Target, small ribosomal subunit protein uS10: MAFKNTGKMPVEPEVAIHRIRITLTSHNVKSLEKVCADLIRDAKDKNLRVKGPVMMPTKTLRITTRKTPFGEGSKTWEHFQMRIHKRLIDLHSLSKIVKQITYISTEPGVEVEVTIVDA

Starting binder, a minibinder: DEYELSEEELDEFEALMEEDPSEAEIRRLLERLMGDFLADDDGNPASARASMRIMAEGLLRFARRRRQQ

A model of the two together, with the target as the first chain:
Amino acid sequence: MAFKNTGKMPVEPEVAIHRIRITLTSHNVKSLEKVCADLIRDAKDKNLRVKGPVMMPTKTLRITTRKTPFGEGSKTWEHFQMRIHKRLIDLHSLSKIVKQITYISTEPGVEVEVTIVDA
Amino acid sequence: DEYELSEEELDEFEALMEEDPSEAEIRRLLERLMGDFLADDDGNPASARASMRIMAEGLLRFARRRRQQ
């Protein structure tokens, strides 16, 4: 005798909420802060618990080189300097929702990385 | 937190800059010379690669500006 399905959907598997860390990296502080603000706003609009942004130490590269390798360049130098800024944002959320938020909150020059941190 | 090249590293950097390097060539040099400096405390290797990518792009622009002068 086969069971007749009454049209109710079966209980779906429970979807686990993870601790998720979003790492944002850029040389442009203005763009980085904009993306962080947009991401936090979107997360709060979805009623997610948000911690951050946490500022990581800025890493600076300075290179001073001669303007010409073959002439008298000891008095004329070129300077290259770049600062790498990094922010961390922690969420407690379904991984699906975080993917949606990070996909929407994009800007050129800002690298976004998502890590699931279950500990 | 600041990185400075040694004399040998600077010579190598300058030689590369004269050869009209690609982004990939610059990134390989950065990885070899300062990979540890660009690594993070958070244990995420993709974060280190992000820093490397950003730095290489900036250096590429610097190299190209030098050649146009």
């Amino acid at each position: 005798m086969a069971f007749k399905n009454t049209g109710k959907m079966p209980v779906e598997p429970e979807v686990a909420i993870h601790r998720i860390r979003i790492t944002l990296t850029s040389h442009n502080v203005k763009s980085l802060e904009k993306v962080c603000a947009d991401l936090i706003r979107d997360a709060k609009d979805k009623n997610l618990r948000v911690k951050g942004p946490v500022m990581m130490p800025t890493k600076t590269l300075r290179i001073t080189t001669r303007k010409t390798p073959f002439g008298e360049g000891s008095k004329t130098w070129e300077h290259f300097q770049m600062r790498i800024h990094k922010r961390l944002i922690d969420l407690h959320s379904l991984s699906k929702i975080v993917k949606q938020i990070t996909y929407i909150s994009t800007e050129p020059g800002v690298e976004v990385e998502v890590t699931i941190v279950d500990a | 937190d600041e990185y400075e090249l040694s004399e040998e590293e600077l010579d190598e950097f300058e030689a590369l800059m004269e050869e009209d390097p690609s982004e990939a060539e610059i990134r390989r040099l950065l990885e070899r010379l300062m990979g540890d400096f660009l690594a993070d405390d958070d244990g995420n290797p993709a974060s280190a690669r992000a820093s490397m990518r950003i730095m290489a792009e900036g250096l590429l622009r610097f190299a190209r500006r030098r050649r146009q002068q």

Every structure and effect described here is computed, and none is measured.

## Trial 1: positions 59 and 66

Changing leucine 59 to tyrosine and arginine 66 to phenylalanine in the binder's third helix is predicted to impair binding severely. Tyr59 still lies against the target's Phe80 and also reaches its Ile63. Phe66 makes no lasting contact, whereas the arginine formed a salt bridge with target Glu78 and a hydrogen bond to the backbone of the target's own Arg66. Lost charge pairing and extra bulk at 59 could both contribute. The starting design remains the reference.

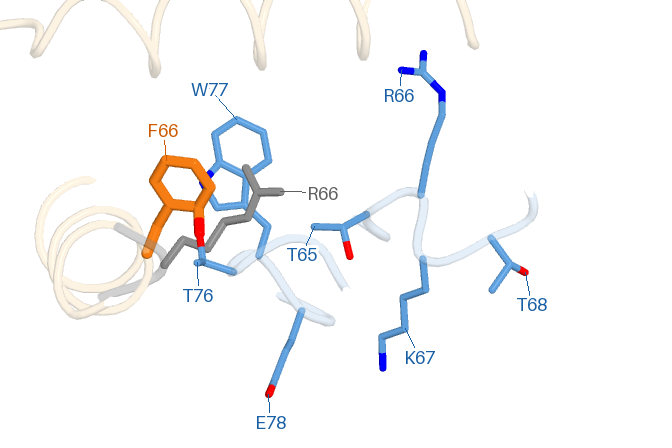
Arginine 66 to phenylalanine near target Thr65, Arg66 and Glu78, with the old side chain in gray, the new one in orange and target residues in blue. These views use one predicted model apiece and draw its polar contacts as dashes; some don't hold up in repeat predictions, and the text doesn't count them.

## Trial 2: positions 2 and 59

With glutamate 2 to leucine and leucine 59 to threonine, predicted binding is essentially unchanged. In the binder's short strand, Leu2 gives up a salt bridge to target Arg62 but rests against that residue and Thr60. The small Thr59 only grazes target Leu61 and Phe80. New backbone hydrogen bonds to target Thr58 and Arg62 may offset the losses. Neither change is kept.

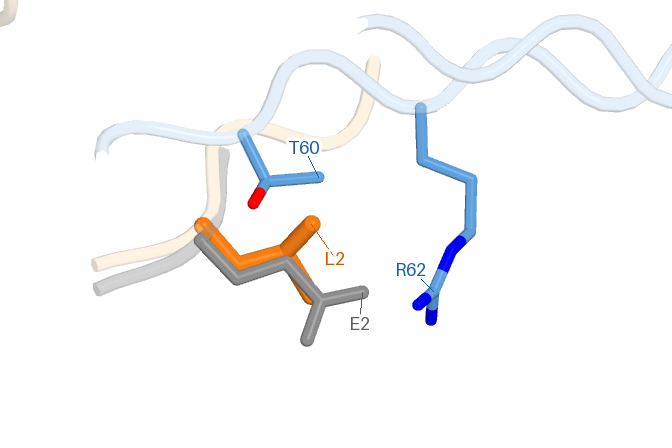
Glutamate 2 to leucine beside target Thr60 and Arg62.

## Trial 3: position 37

Phenylalanine 37 to tryptophan, in the second helix, is computed to be favorable. Both residues lie against target Lys59 and hydrogen-bond to it through their backbone. Binder Asp1 gains a salt bridge to that lysine, while binder Ala39 loses a hydrogen bond to it. The larger ring may cover the lysine's aliphatic stem better, but the contacts do not clearly explain the gain. Trp37 enters the reference.

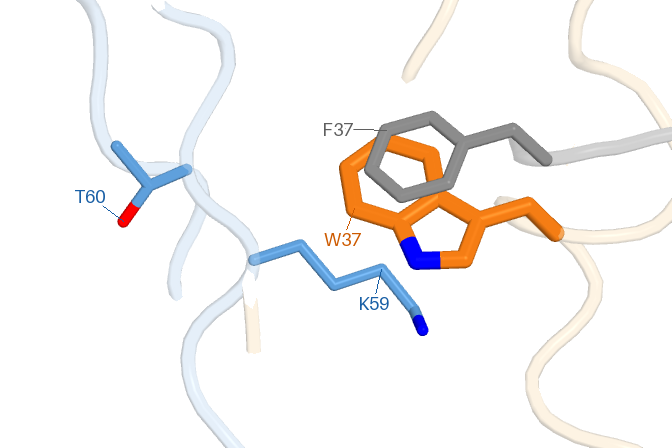
Phenylalanine 37 to tryptophan beside target Lys59 and Thr60.

## Trial 4: positions 10 and 55

Predicted binding is improved by leucine 10 to threonine together with methionine 55 to phenylalanine. In the first helix, Thr10 settles against target Thr65, which the leucine only brushed. In the third, Phe55 contacts target Leu61, Met82 and Ile84, where the reference's methionine reaches just Leu61 and Ile84. A rigid ring plausibly fills this hydrophobic patch better, though the two changes are not separated. Binder Tyr3 also gains a backbone hydrogen bond to target Arg62. Both changes are carried forward.

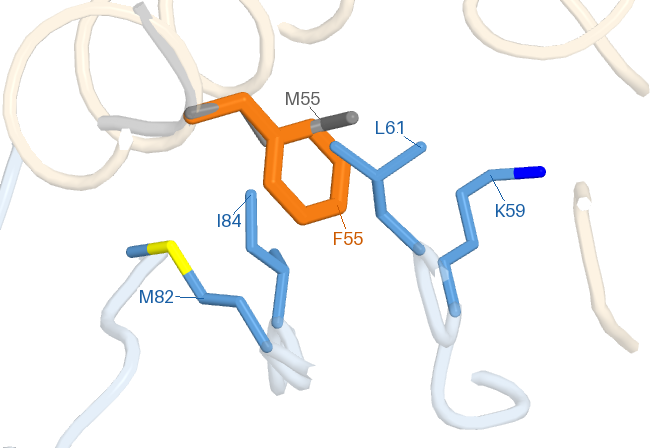
Methionine 55 to phenylalanine among target Lys59, Leu61, Met82 and Ile84.

## Trial 5: positions 14 and 66

The combination of glutamate 14 to lysine and arginine 66 to lysine is computed to be unfavorable. Binder residue 14 leaves target Thr65 and the backbone of target Arg66 for Trp77. Lys66 keeps a positive charge but loses the salt bridge to target Glu78 and the hydrogen bond to Thr65. Arginine's reach and multiple hydrogen-bond donors may matter here, as may the charge reversal at 14. The reference stands.

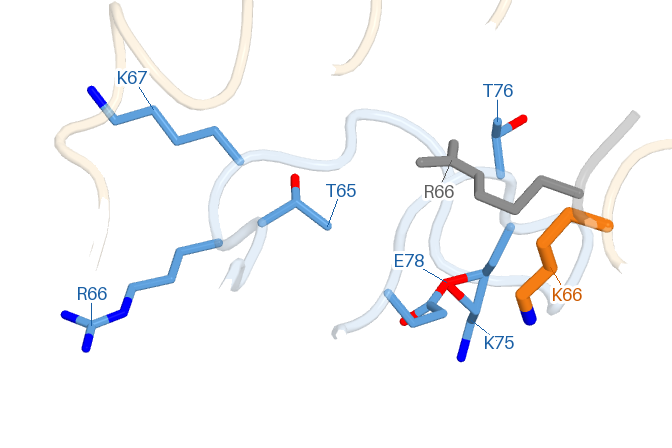
Arginine 66 to lysine near target Thr65, Lys75, Thr76 and Glu78.

## Trial 6: position 1

Aspartate 1 to glycine leaves predicted binding about the same. The binder's first residue loses its salt bridge to target Lys59, keeps its backbone hydrogen bond to Thr60 and adds another to Thr58. Backbone pairing seems sufficient at this chain end. The reference retains Asp1.

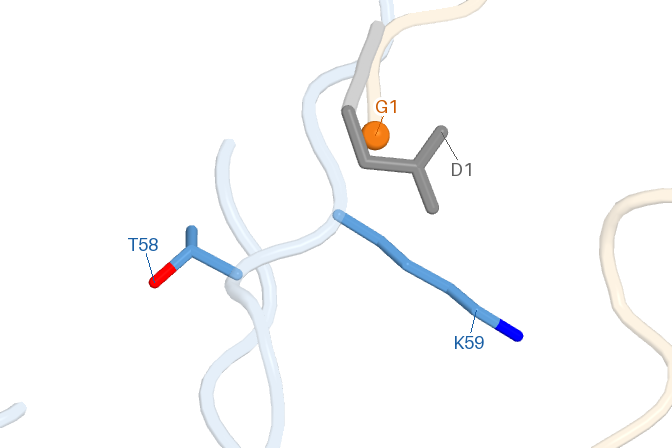
Aspartate 1 to glycine beside target Thr58 and Lys59.

## Trial 7: positions 59 and 62

Leucine 59 to isoleucine, paired with phenylalanine 62 to tryptophan, is predicted to improve binding. Ile59 stays against target Ile63 and Phe80 but lets go of Leu61. Trp62 keeps contact with target Phe80 and trades Glu78 for His79. The binder's first helix also engages further, with Phe13 meeting target Thr65, Glu14 forming a salt bridge with target Arg66, and Glu18 reaching target Pro69. A compact side chain beside a broad ring may fit better around Phe80, but neither can be credited alone. Both join the reference.

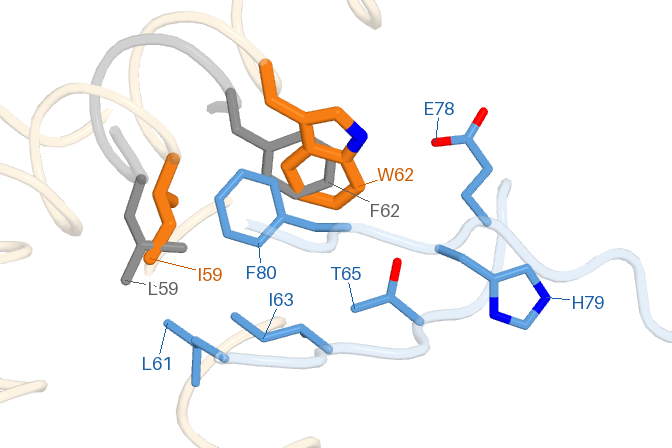
Leucine 59 to isoleucine and phenylalanine 62 to tryptophan near target Leu61, Ile63, His79 and Phe80.

## Trial 8: positions 41 and 62

Predicted binding is reduced by aspartate 41 to asparagine with tryptophan 62 to aspartate. In the loop after the second helix, Asn41 keeps contact with target Met56 but not Lys59. Asp62 loses target His79 and places a small charged group against Phe80. That poor match to an aromatic surface is a likely cause, although neutralizing residue 41 may contribute. Both changes are dropped.

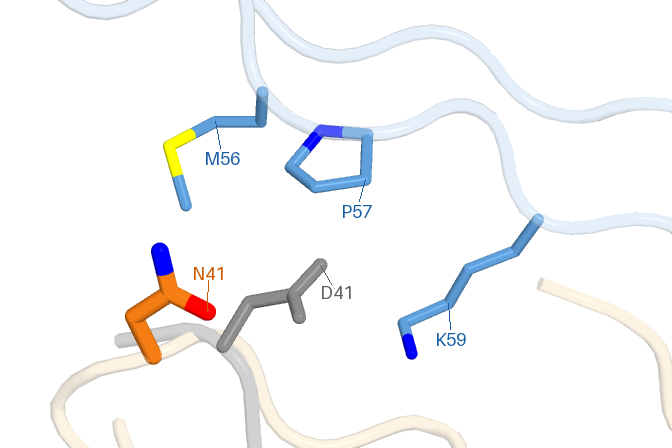
Aspartate 41 to asparagine near target Met56, Pro57 and Lys59.

## Trial 9: positions 1 and 41

Aspartate 1 to glycine plus aspartate 41 to glutamate is computed to be neutral. Gly1 again exchanges the salt bridge with target Lys59 for a backbone hydrogen bond to Thr58. The longer Glu41 leaves Lys59 and only skims target Met56 and Pro57, suggesting that the aspartate's packing contributes little. The reference is not replaced.

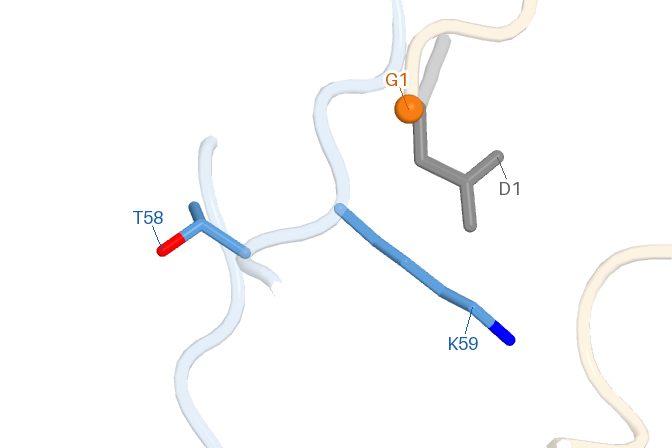
Aspartate 1 to glycine next to target Thr58 and Lys59.

## Trial 10: positions 34 and 41

For methionine 34 to isoleucine and aspartate 41 to glutamate, predicted binding is unchanged. In the second helix, Ile34 covers target Leu61 as the methionine does, so either hydrophobic shape appears to serve. Glu41 moves from target Met56 and Lys59 to Lys86. Neither change is adopted.

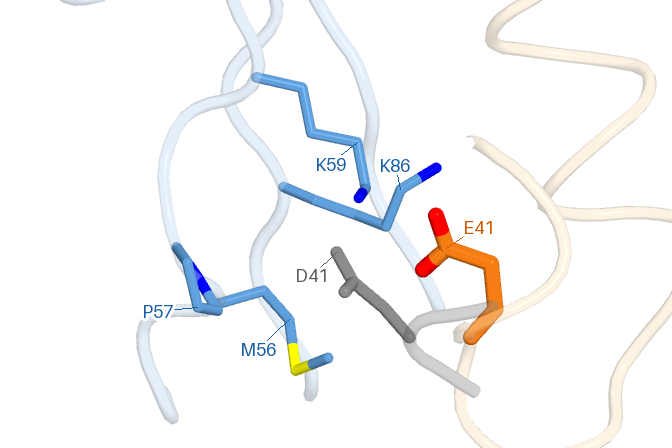
Aspartate 41 to glutamate with target Met56, Pro57, Lys59 and Lys86.

## Trial 11: position 64

Arginine 64 to glutamate has no appreciable effect on predicted binding. Neither side chain at this third-helix position holds a contact with the target, which probably explains why reversing the charge is tolerated. The salt bridge from binder Glu14 to target Arg66 also disappears, without evident cost. Arg64 stays.

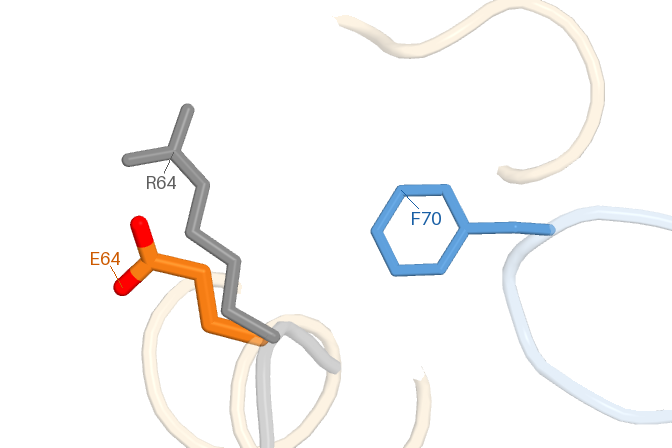
Arginine 64 to glutamate, shown with target Phe70.

## Trial 12: positions 12 and 41

Glutamate 12 to alanine with aspartate 41 to glutamate is predicted neither to improve nor to impair binding. Residue 12, in the first helix, has no stable target contact in either form. Glu41 loses target Met56 and Lys59 and finds no other partner. Both positions look peripheral, and the reference holds.

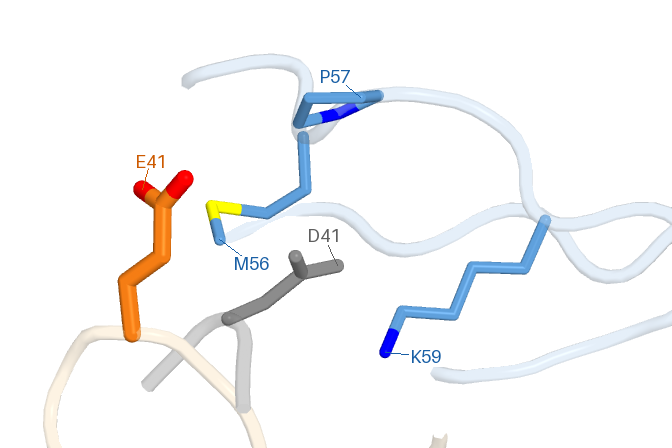
Aspartate 41 to glutamate near target Met56, Pro57 and Lys59.

## Trial 13: positions 1 and 34

When aspartate 1 to glycine accompanies methionine 34 to isoleucine, predicted binding is again unchanged. Gly1 pairs with the backbone of target Thr58 and Thr60 but has no salt bridge to Lys59, while Ile34 preserves the contact with target Leu61. Changes tolerated in earlier trials bring no gain together, and they are not kept.

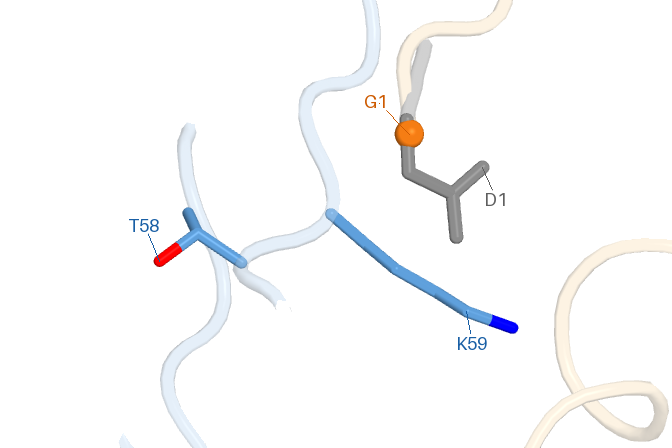
Aspartate 1 to glycine, with target Thr58 and Lys59 alongside.

## Trial 14: positions 10 and 41

Threonine 10 to leucine and aspartate 41 to glutamate are together computed to be neutral. The restored Leu10 rests on target Arg66, whereas the reference's threonine only lightly touches Thr64 and Thr65. Glu41 loses its hold on the target. Tolerance of this reversal hints that Phe55 supplied the gain in trial 4, though the other changes present leave that uncertain. The reference keeps Thr10 and Asp41.

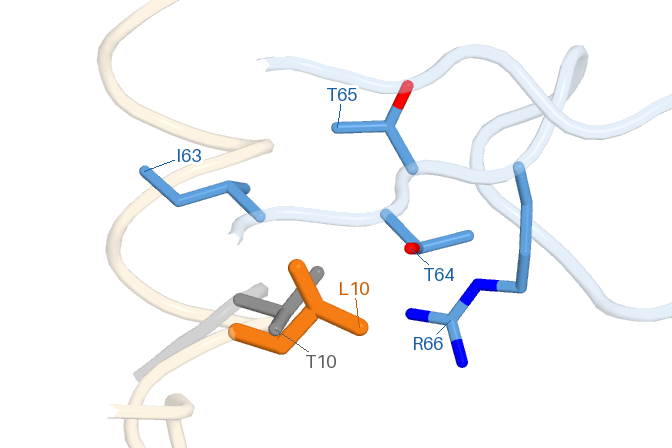
Threonine 10 to leucine near target Ile63, Thr64, Thr65 and Arg66.

## Trial 15: positions 37 and 41

Predicted binding stays level with tryptophan 37 to phenylalanine and aspartate 41 to glutamate. Phe37 keeps the packing and hydrogen bond with target Lys59 but misses Thr60, which the tryptophan now reaches. Glu41 again has no steady partner. The advantage of tryptophan in trial 3 may therefore depend on the surrounding sequence. The reference stays as it is.

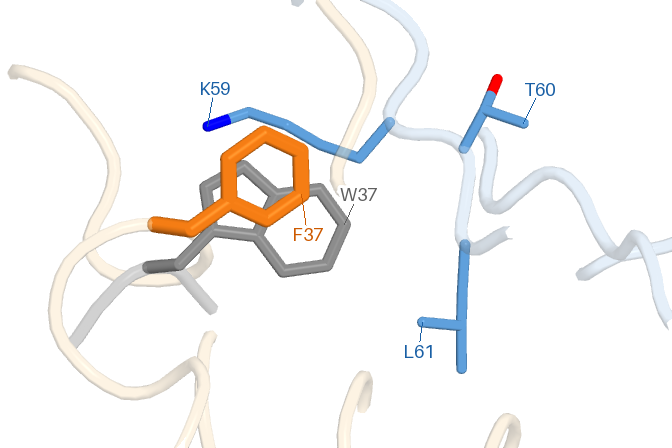
Tryptophan 37 to phenylalanine beside target Lys59, Thr60 and Leu61.

## Trial 16: position 59

Isoleucine 59 to tryptophan is computed to be strongly unfavorable. The tryptophan touches the same target residues, Ile63 and Phe80, but the binder's first helix loses the contacts from Phe13 to Thr65, Glu14 to Arg66 and Glu18 to Pro69. The latter two vanish harmlessly in other trials, so these losses alone hardly explain the drop. Crowding is a plausible cause: leucine, isoleucine and threonine are accommodated here, while tyrosine and tryptophan both appear in much poorer designs. Ile59 is retained.

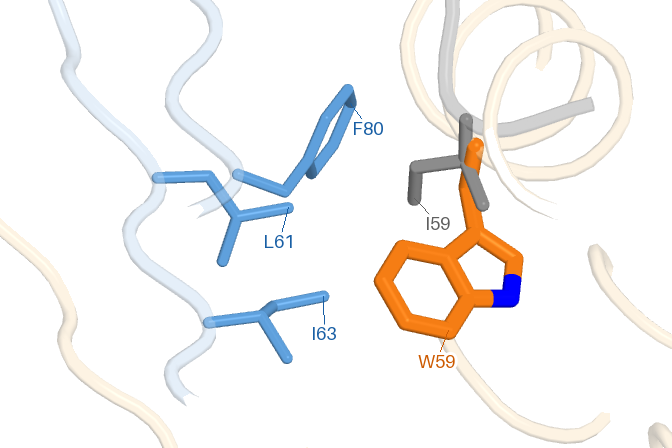
Isoleucine 59 to tryptophan among target Leu61, Ile63 and Phe80.

## Trial 17: positions 5 and 53

Leucine 5 to phenylalanine with arginine 53 to asparagine leaves predicted binding essentially unchanged. Just past the binder's strand, Phe5 keeps the backbone hydrogen bond to target Arg62 and extends its packing from Ile63 to Leu61. Asn53, in the third helix, loses the salt bridges to target Glu111 and Glu113. Either those bridges matter little or the added packing compensates. Neither change is carried forward.

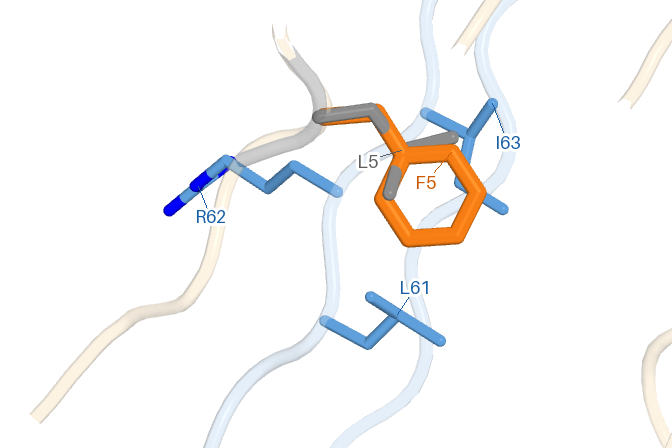
Leucine 5 to phenylalanine beside target Leu61, Arg62 and Ile63.

## Trial 18: positions 46 and 54

Alanine 46 to histidine and isoleucine 54 to serine, both in the third helix, are predicted to impair binding greatly. The binder shifts on the target, and His46 loses the alanine's contact with target Glu113. Ile54 spans target Thr25, His27, Met82, Ile84 and Glu111, whereas Ser54 merely brushes His27 and Met82. Removing this hydrophobic anchor is the likelier cause, though histidine may also be too large for its site. The reference stands.

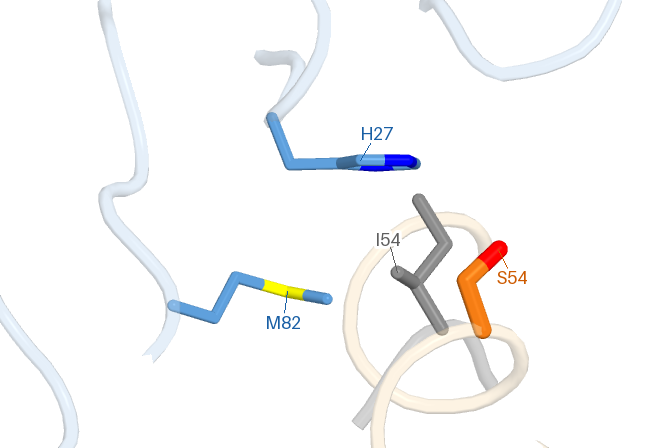
Isoleucine 54 to serine near target His27 and Met82, with the old binder overlaid on the new pose.

## Trial 19: positions 44 and 66

Predicted binding is sharply reduced by asparagine 44 to tyrosine with arginine 66 to histidine. Neither new side chain holds a target contact. The hydrogen bond from the binder's loop to target Thr115 goes, as do the bonds from residue 66 to target Glu78 and the backbone of target Arg66. The binder changes position and loses some strand pairing. Short and mostly uncharged, histidine is probably a poor substitute for arginine, but Tyr44 may share responsibility. Both changes are discarded.

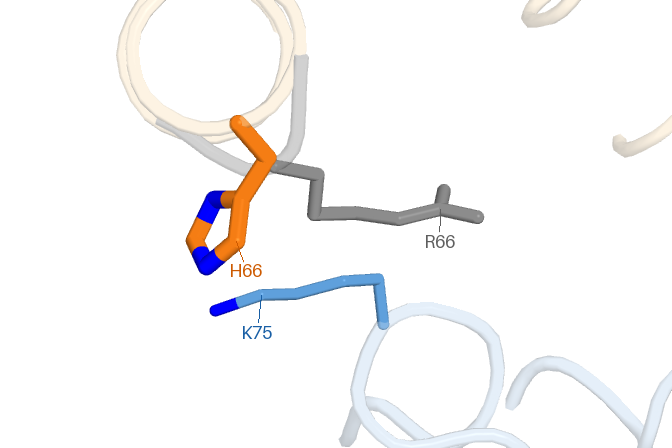
Arginine 66 to histidine near target Lys75, with the old binder overlaid on the new pose.

## The resulting design

The best design is the reference set in trial 7, which carries Thr10, Trp37, Phe55, Ile59 and Trp62. Its predicted binding is greatly improved over the start, and its interface is modelled with confidence.

Final binder: DEYELSEEETDEFEALMEEDPSEAEIRRLLERLMGDWLADDDGNPASARASMRIFAEGILRWARRRRQQ

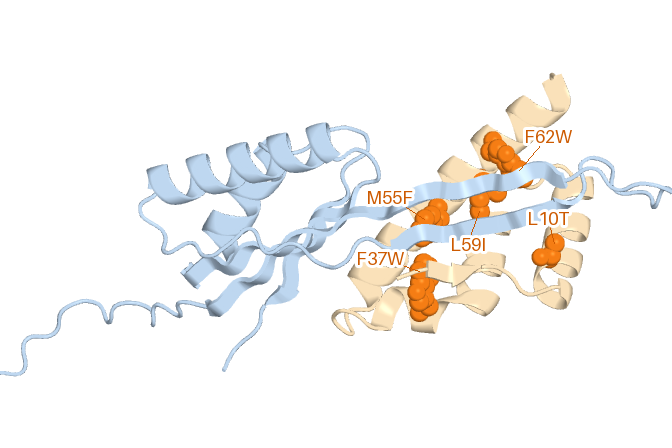
The whole final complex, with the target in pale blue, the binder in pale orange and side chains that differ from the start as orange spheres.

## What the target wants from a binder

The predictions favor a third helix that lays hydrophobic side chains across the target's strands. Binder Ile54 and Phe55 cover the patch around target Met82 and Ile84, with Phe55 extending to Leu61. A compact residue such as isoleucine at 59 and an aromatic ring at 62 meet target Phe80. Around this core, binder residues 1 to 5 pair through their backbone with target Thr60 and Arg62, methionine or isoleucine at 34 covers target Leu61, and an aromatic residue at 37 rests on target Lys59.

Among polar contacts, the predictions most consistently favor arginine at binder position 66, facing target Glu78. All three replacements appear in poorer designs, although always with a second change. Binder positions 1, 10, 12, 41 and 64 tolerate some variation with no gain.

The clearest thing to avoid is tryptophan at 59, and tyrosine there is also suspect. On the evidence of paired changes, the predictions also disfavor serine at 54, aspartate at 62, lysine at 14 and bulky rings at 44 or 46.